The binder covers a mostly helical surface, along with a loop near the N-terminus, of a Dictyobacter protein that contains the C-terminal domain of large ribosomal subunit protein bL12. It is a 69-residue minibinder with two helices joined by a loop.

Target sequence: MHIFGGFKNRSQQWEPEKPSFTSLQEEIVWDLTYKGKIFAIKTYRVRTGVGLREAKQAVESIERELKAAANPYMDTDKLQSMVQAGQKLQAIKYYREMTGVGLKEAKEAVDWLGASLCNR

Starting binder: SRAEARLDLLKTILKVFKRREAHLKANYPRSGMSRPMFDLKAAEARRIIKRARRFIREAEREVARARAQ

Folding the sequences together gives this model.
Amino acid sequence: MHIFGGFKNRSQQWEPEKPSFTSLQEEIVWDLTYKGKIFAIKTYRVRTGVGLREAKQAVESIERELKAAANPYMDTDKLQSMVQAGQKLQAIKYYREMTGVGLKEAKEAVDWLGASLCNR
Amino acid sequence: SRAEARLDLLKTILKVFKRREAHLKANYPRSGMSRPMFDLKAAEARRIIKRARRFIREAEREVARARAQ
């Protein structure tokens, strides 16, 4: 059950409310970041009126540059999976590689995540 | 031009991820997100911002070369 606002909204989150966009390109980058490729293609079609093939090609061009900038190694679900599987050392290494923090900070983060998942 | 379009796209990517970092920071206390997950997502945004700035500098040079022709 999704309950918006405050304490009740714990499991959902990292999408900010979608702002108003004048720029189509900015809206597509935002949609790719927060909603996914299918939503971005729909946005492109709505704003431009082009067919699916043309919209897909345009969005994929933007996505290629976004992926180059975004570094495809980041995967927060991968971190959670490693912790749930008991792969603590692998999770620590992954966290360090992705965040750039020191070993102590990464170990604390992974320990906290493991404890949090167990105490659900 | 193609070089100018790429520069514009890179600037757009930078803008979106600066907003993401700001939004993560402003909303983390009320969000229910675990501290490690917040740290990971914020670091992702910072890495993208840093890389986008590098690509923008490179693209600005490419635009300058194209305009000098």

All structures and outcomes here are computational predictions, plausible but not measured by experiment. Each candidate is made by swapping residues in the parent, the best design so far, and is compared with that parent.

## Candidate 1: L40A

L40A makes the modelled interaction weaker. In helix 2 of the binder, L40 rests against the target's T76, L79, Y95 and M98, a largely nonpolar patch that alanine is too short to reach. The binder shifts and also loses contacts with target W14 and W112, so the leucine probably helps seat the wider interface. The starting design remains the parent.

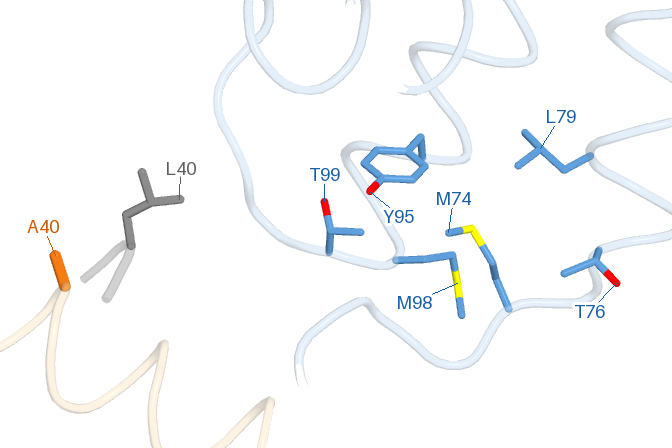
L40A near target L79, Y95 and M98, with the old side chain gray, the new one orange and target residues blue. Throughout, dashed lines are the polar contacts of just the one model drawn; the text goes by what most predictions agree on, which may be fewer bonds.

## Candidate 2: L10Q/V16W

With L10Q/V16W, predicted binding is essentially unchanged. In helix 1, Q10 hydrogen-bonds to target E65, which the leucine lay against. Tryptophan extends position 16 from target V29 to W30, T33 and Y34, but binder T12 and I13 lose V29. The gains and losses may cancel, and neither swap is kept.

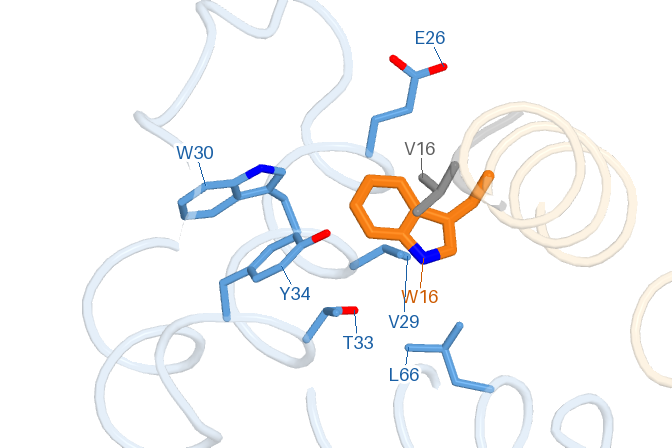
V16W beside target V29, W30, T33 and Y34.

## Candidate 3: R6K/L9D

R6K/L9D scores far below the parent. The model can no longer place the binder reliably. In the parent, R6 forms a salt bridge with target E65, and L9 sits among target Q25, I62 and E65. Lysine preserves the positive charge, so the likelier culprit is aspartate, which replaces a hydrophobic side chain with an acid beside a glutamate. Both swaps are dropped.

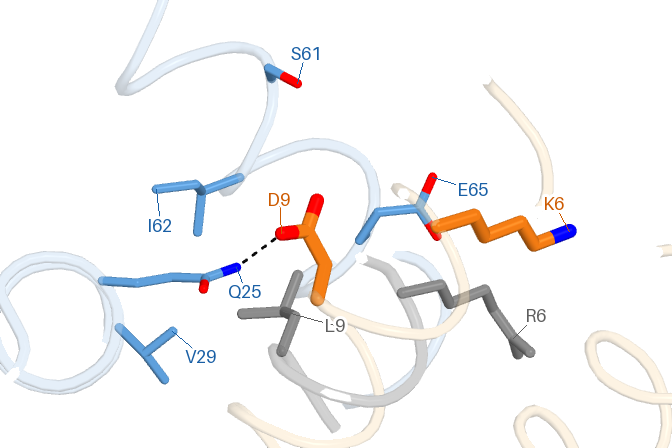
L9D and R6K near target Q25, I62 and E65.

## Candidate 4: K15Q

K15Q leaves the modelled interface about as good as before. Binder K15, in helix 1, forms a salt bridge with target E26, whereas glutamine finds no lasting partner. The charge pair seems dispensable, as is common where water competes for both charges. The parent stays.

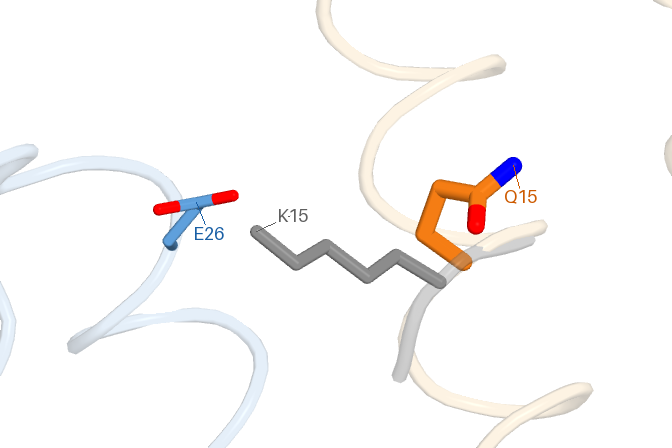
K15Q next to target E26.

## Candidate 5: D8L/L10Y/G32D/R47Q

D8L/L10Y/G32D/R47Q scores level with the parent. Binder position 8 loses its hydrogen bonding to target Q25, while Y10 adds a hydrogen bond to target E65. In helix 2, Q47 gives up the arginine's contact with target M98 and only grazes A69 and N71. Loop position 32 stays clear of the target. The lost polar contacts appear replaceable, but none of the swaps is carried forward.

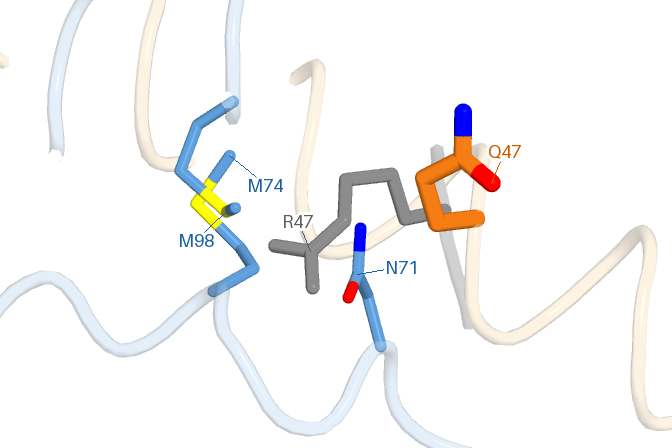
R47Q near target N71, M74 and M98.

## Candidate 6: M33L/D39N

The modelled interface improves with M33L/D39N. In the binder's loop, leucine lies against target W14 as methionine did. In helix 2, D39 only brushed target Y95 and T99, but N39 hydrogen-bonds to target E105. A neutral amide can donate a hydrogen bond to a glutamate that an aspartate would repel. The binder also shifts, bringing its F17 and R20 into new contacts with target Y34. The pair is kept, and this candidate becomes the parent.

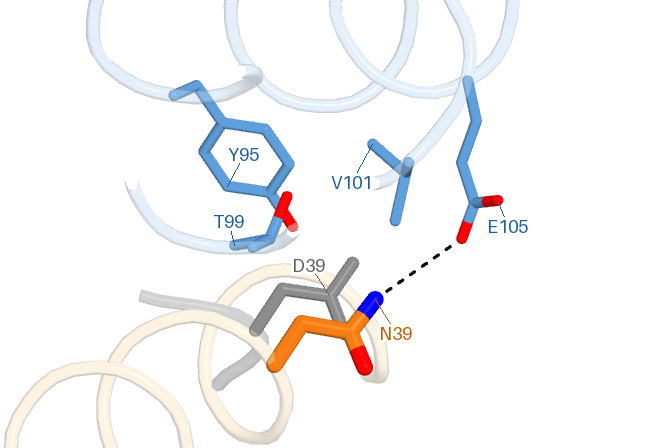
D39N near target Y95, T99 and E105.

## Candidate 7: L9H/R19Y/L24V/S34V

Predicted binding is much weaker with L9H/R19Y/L24V/S34V. Binder H9 stays against target I62 and E65 and hydrogen-bonds to Q25 and S61. Binder Y19 trades the arginine's bond to the target S20 backbone for one to E17, and reaches target P16 and W30. However, the binder's V24 loses target P16, its V34 hardly meets target W112, and the whole binder moves. The new hydrogen bonds may not make up for the disturbed packing. All four swaps are discarded.

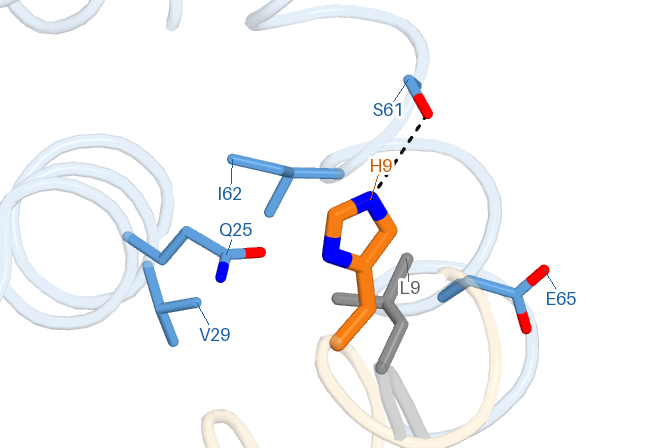
L9H among target Q25, S61, I62 and E65.

## Candidate 8: I13K/N27R/L33V/P36Y

I13K/N27R/L33V/P36Y makes the modelled interaction far weaker, and no dependable binding position emerges. In the parent, I13 lies on target V29 and L66, N27 and L33 touch target W14, and P36 meets target A109 and W112. Putting a charged lysine against valine and leucine is plausibly costly, although the other swaps could contribute. The parent is retained.

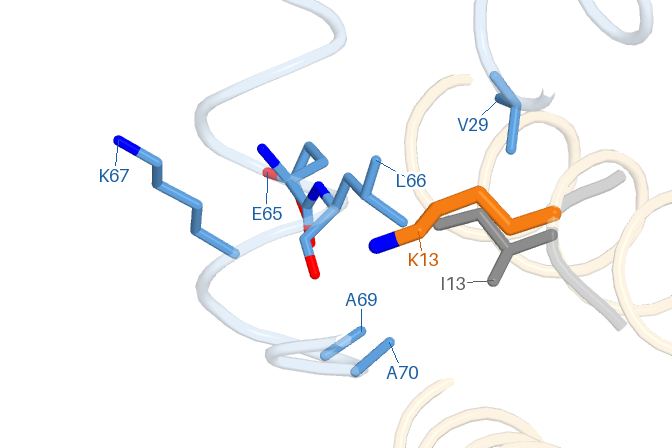
I13K near target V29 and L66, with the variant laid onto the parent's pose.

## Candidate 9: L9I/V16L

L9I/V16L makes little difference to predicted binding. Binder I9 meets the same target residues as the leucine, Q25, I62 and E65. Binder L16 keeps target E26 and V29 but loses W30, and the binder settles into a shifted position. Both sites seem to accept a similar aliphatic side chain. Neither swap is adopted.

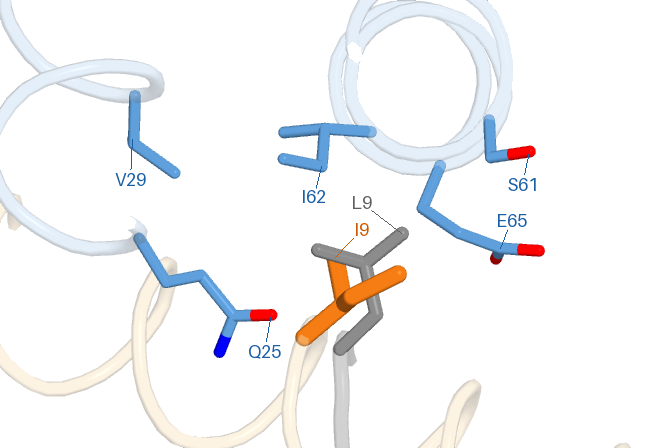
L9I among target Q25, I62 and E65.

## Candidate 10: R51M

The modelled interface deteriorates with R51M. In helix 2, R51 lies on target A69 and hydrogen-bonds to the backbone of A70. Methionine is also long, but it cannot donate that bond and makes only glancing contact with A69. The arginine's polar tip probably helps hold it against this stretch of the target, and R51 stays.

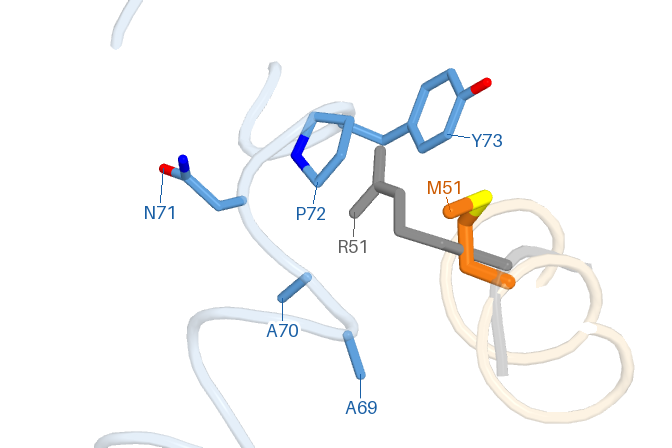
R51M beside target A69 and A70.

## Candidate 11: I13Y/H23L/N27E/L33M

I13Y/H23L/N27E/L33M falls far below the parent in predicted binding. Binder Y13 still meets target V29 and L66, and binder M33 still meets target W14. L23 exchanges a hydrogen bond to the target E17 backbone for contact with target W30, while E27 hydrogen-bonds to target W14 and reaches P16. Yet the binder shifts, and its R6, L9 and F17 lose contacts with target E65, I62 and L66, respectively. The bulky tyrosine may be levering helix 1 away. The set is dropped.

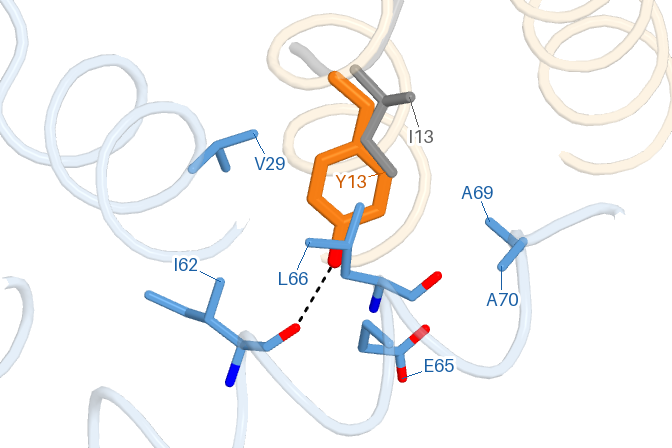
I13Y against target V29 and L66.

## Candidate 12: L10H/T12Q/S31W/G32W

With L10H/T12Q/S31W/G32W, predicted binding is far weaker, and the model cannot settle on a placement. The swaps remove binder T12, which hydrogen-bonds to target Q25, and binder S31, which touches target W14. The parent's L10 and G32 have little or no contact. Adjacent tryptophans might crowd or reshape the binder's loop, but the cause cannot be singled out. Nothing is carried forward.

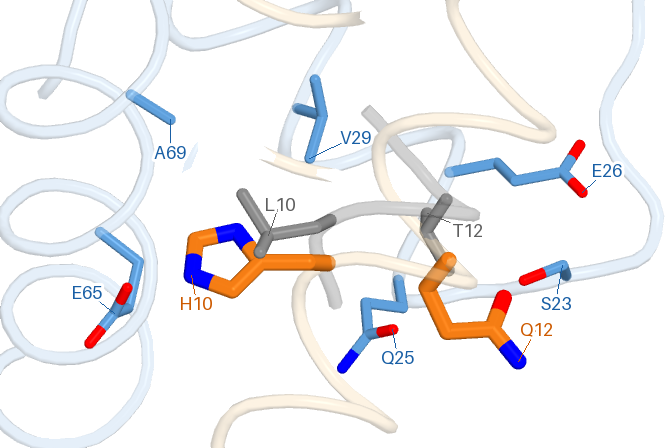
T12Q and L10H near target Q25, E26, E65 and A69, with the variant laid onto the parent's pose.

## Candidate 13: F17L/H23Q

F17L/H23Q weakens the modelled interaction. In helix 1, the ring of F17 spans target T33, Y34 and L66, and the smaller leucine holds none of them. Binder Q23 keeps target P16 and gains W14, but loses P19 and the bond to the E17 backbone. Losing the ring's packing is a likely cost, though the swaps are not separated. Both are dropped.

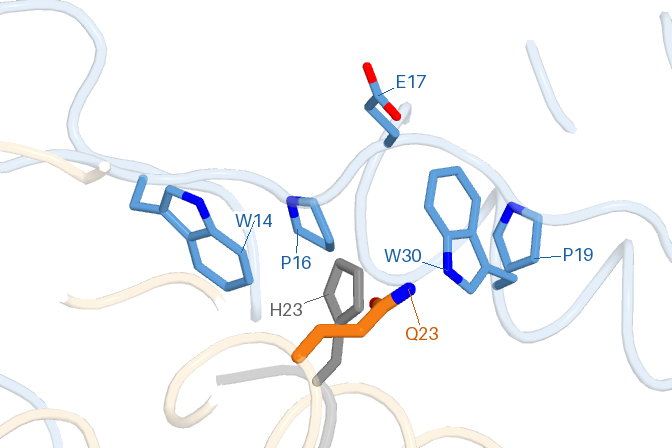
H23Q near target W14, P16, E17 and P19.

## Candidate 14: H23L

H23L alone makes predicted binding stronger. This helix 1 position gives up its hydrogen bond to the target E17 backbone, keeps target P16 and P19, and adds W30. Prolines and a tryptophan offer a nonpolar surface that seems to suit leucine better than histidine. Binder R47 and R51 also gain hydrogen bonds to the target backbone. The same swap was in candidate 11, whose loss therefore probably came from the accompanying swaps. This candidate is the new parent.

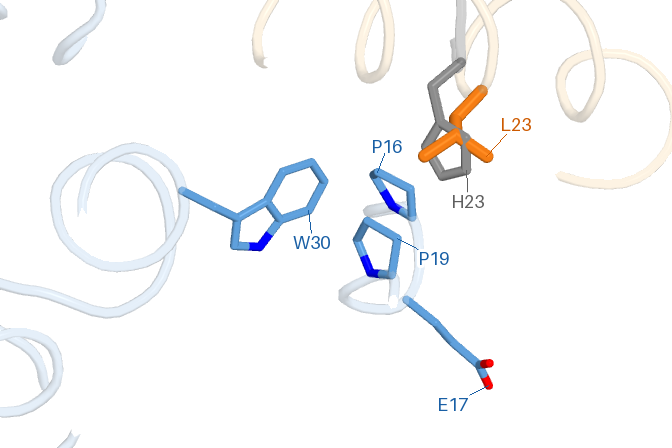
H23L among target P16, E17, P19 and W30.

## Candidate 15: L33M

L33M neither raises nor lowers predicted binding appreciably. Both side chains reach from the binder's loop to target W14, which apparently accepts either hydrophobic partner. Since this reverses one swap from candidate 6, D39N is the likelier source of that earlier gain. The parent keeps L33.

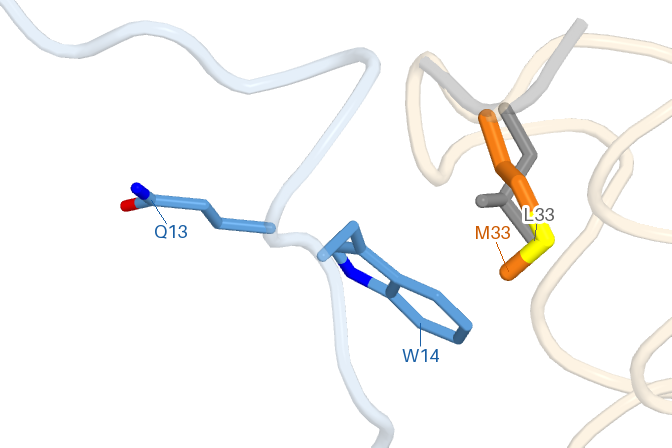
L33M beside target Q13 and W14.

## Candidate 16: R19Y/E44L

R19Y/E44L scores below the parent. Binder Y19 keeps target P19 and adds W30, but loses the bond to the S20 backbone. In helix 2, L44 removes a like-charge pairing with target D75 and meets target Y73, T76 and M98. That looks favorable locally, but binder F17 loses target T33, Y34 and P72, which may outweigh it. Neither swap is kept.

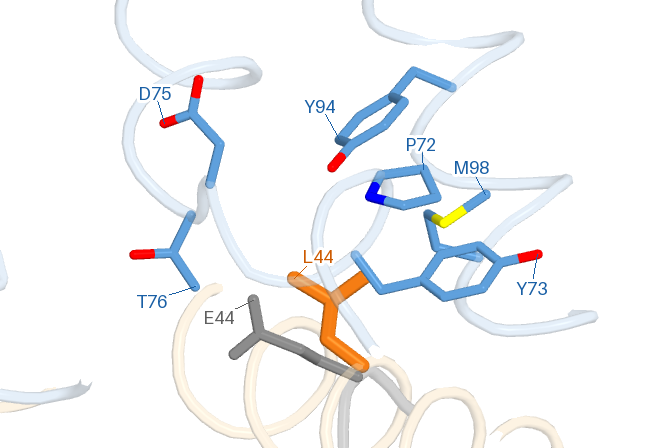
E44L near target Y73, D75, T76 and M98.

## Candidate 17: L24A/R47E

The modelled interaction gets weaker with L24A/R47E. Alanine cannot reach target W14 from binder position 24, and binder N27 and S31 lose that ring too. Binder R47 had a salt bridge with target D75 and a hydrogen bond to the N71 backbone; glutamate makes neither and lies against target Y73 and M98. Either the thinner packing or the charge reversal could be responsible. The parent stands.

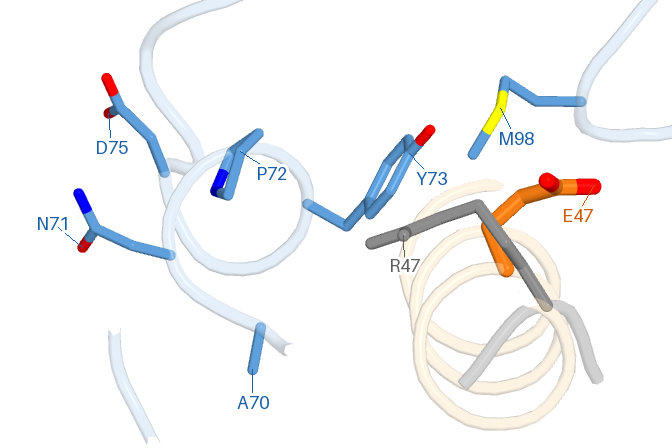
R47E near target N71, Y73, D75 and M98.

## Candidate 18: V16F/L33G

Predicted binding is weaker for V16F/L33G. Binder F16 keeps target V29 and W30 and trades E26 for T33, while the neighboring binder F17 loses target T33 and Y34. Glycine leaves loop position 33 with no side chain for target W14. Tryptophan at position 16 was tolerated in candidate 2, so bulk alone is an incomplete explanation, and the glycine may matter more. Both swaps are discarded.

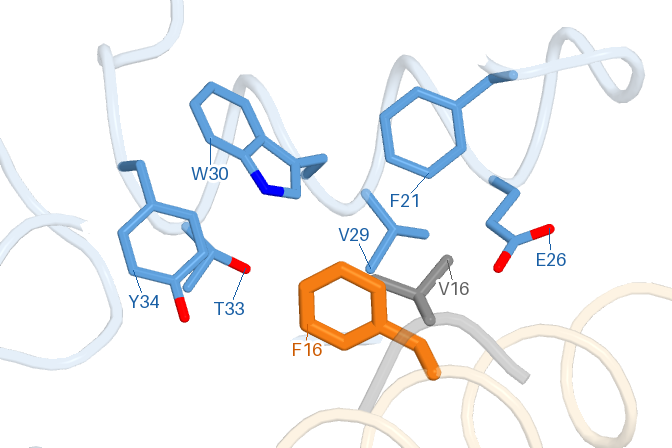
V16F against target V29, W30 and T33.

## Candidate 19: R20Y/N27E/L33I/R46H

R20Y/N27E/L33I/R46H improves the modelled interface. Binder Y20 lies on target P16, W30 and Y34 as the arginine did, hydrogen-bonding to target E15 in place of a salt bridge and giving up the bond to Y34. A flat ring may fit these cyclic side chains better. Binder E27 keeps target W14 and adds P16 and a hydrogen bond to the E17 backbone. Binder I33 stays on W14, and position 46 remains out of contact. No swap can be credited alone, and all four are kept.

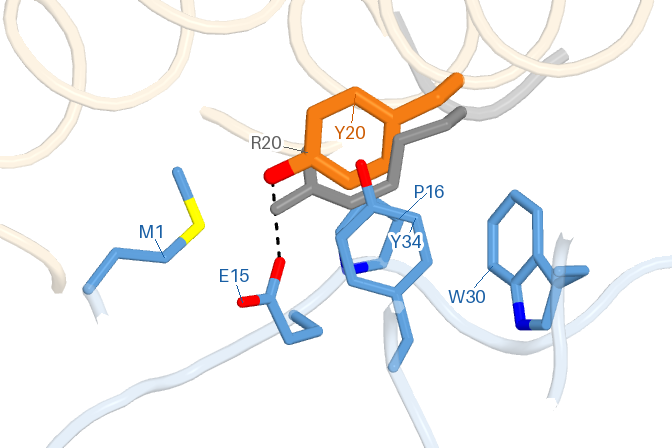
R20Y among target E15, P16, W30 and Y34.

## The final design and what the target favors

Candidate 19 is the best design overall. It carries R20Y/H23L/N27E/M33I/D39N/R46H relative to the start, its predicted binding is far stronger, and the model is confident of its interface.

Final binder: SRAEARLDLLKTILKVFKRYEALLKAEYPRSGISRPMFNLKAAEAHRIIKRARRFIREAEREVARARAQ

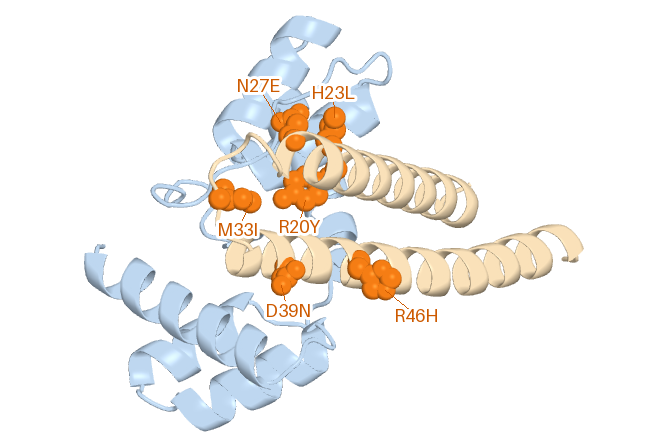
The final complex, with the target pale blue, the binder pale orange and side chains that differ from the start as orange spheres.

Along binder helix 1, the predictions favor aliphatic side chains at 9 and 13, facing target I62, V29 and L66, and phenylalanine at 17, facing target T33, Y34 and L66. Leucine is preferred to histidine at 23, on the patch formed by target P16, P19 and W30, with tyrosine fitting alongside at 20. Target W14 appears to want nonpolar cover from leucine at binder 24 and leucine, methionine or isoleucine at 33. Binder positions 10 and 15 are more forgiving.

On helix 2, the predictions favor leucine at 40 against target L79 and Y95, and arginine at 51 near target A69. Asparagine seems preferable to aspartate at 39, although its bond to target E105 is absent from the final model.

The clearest things to avoid, resting on single swaps, are alanine at binder 40 and methionine at 51. Combined swaps also argue against charge at 9 or 13, a large ring at 13, an acid at 47, and shrinking 17, 24 or 33. Added contacts tend not to help predicted binding when they come at the expense of helix 1's existing packing.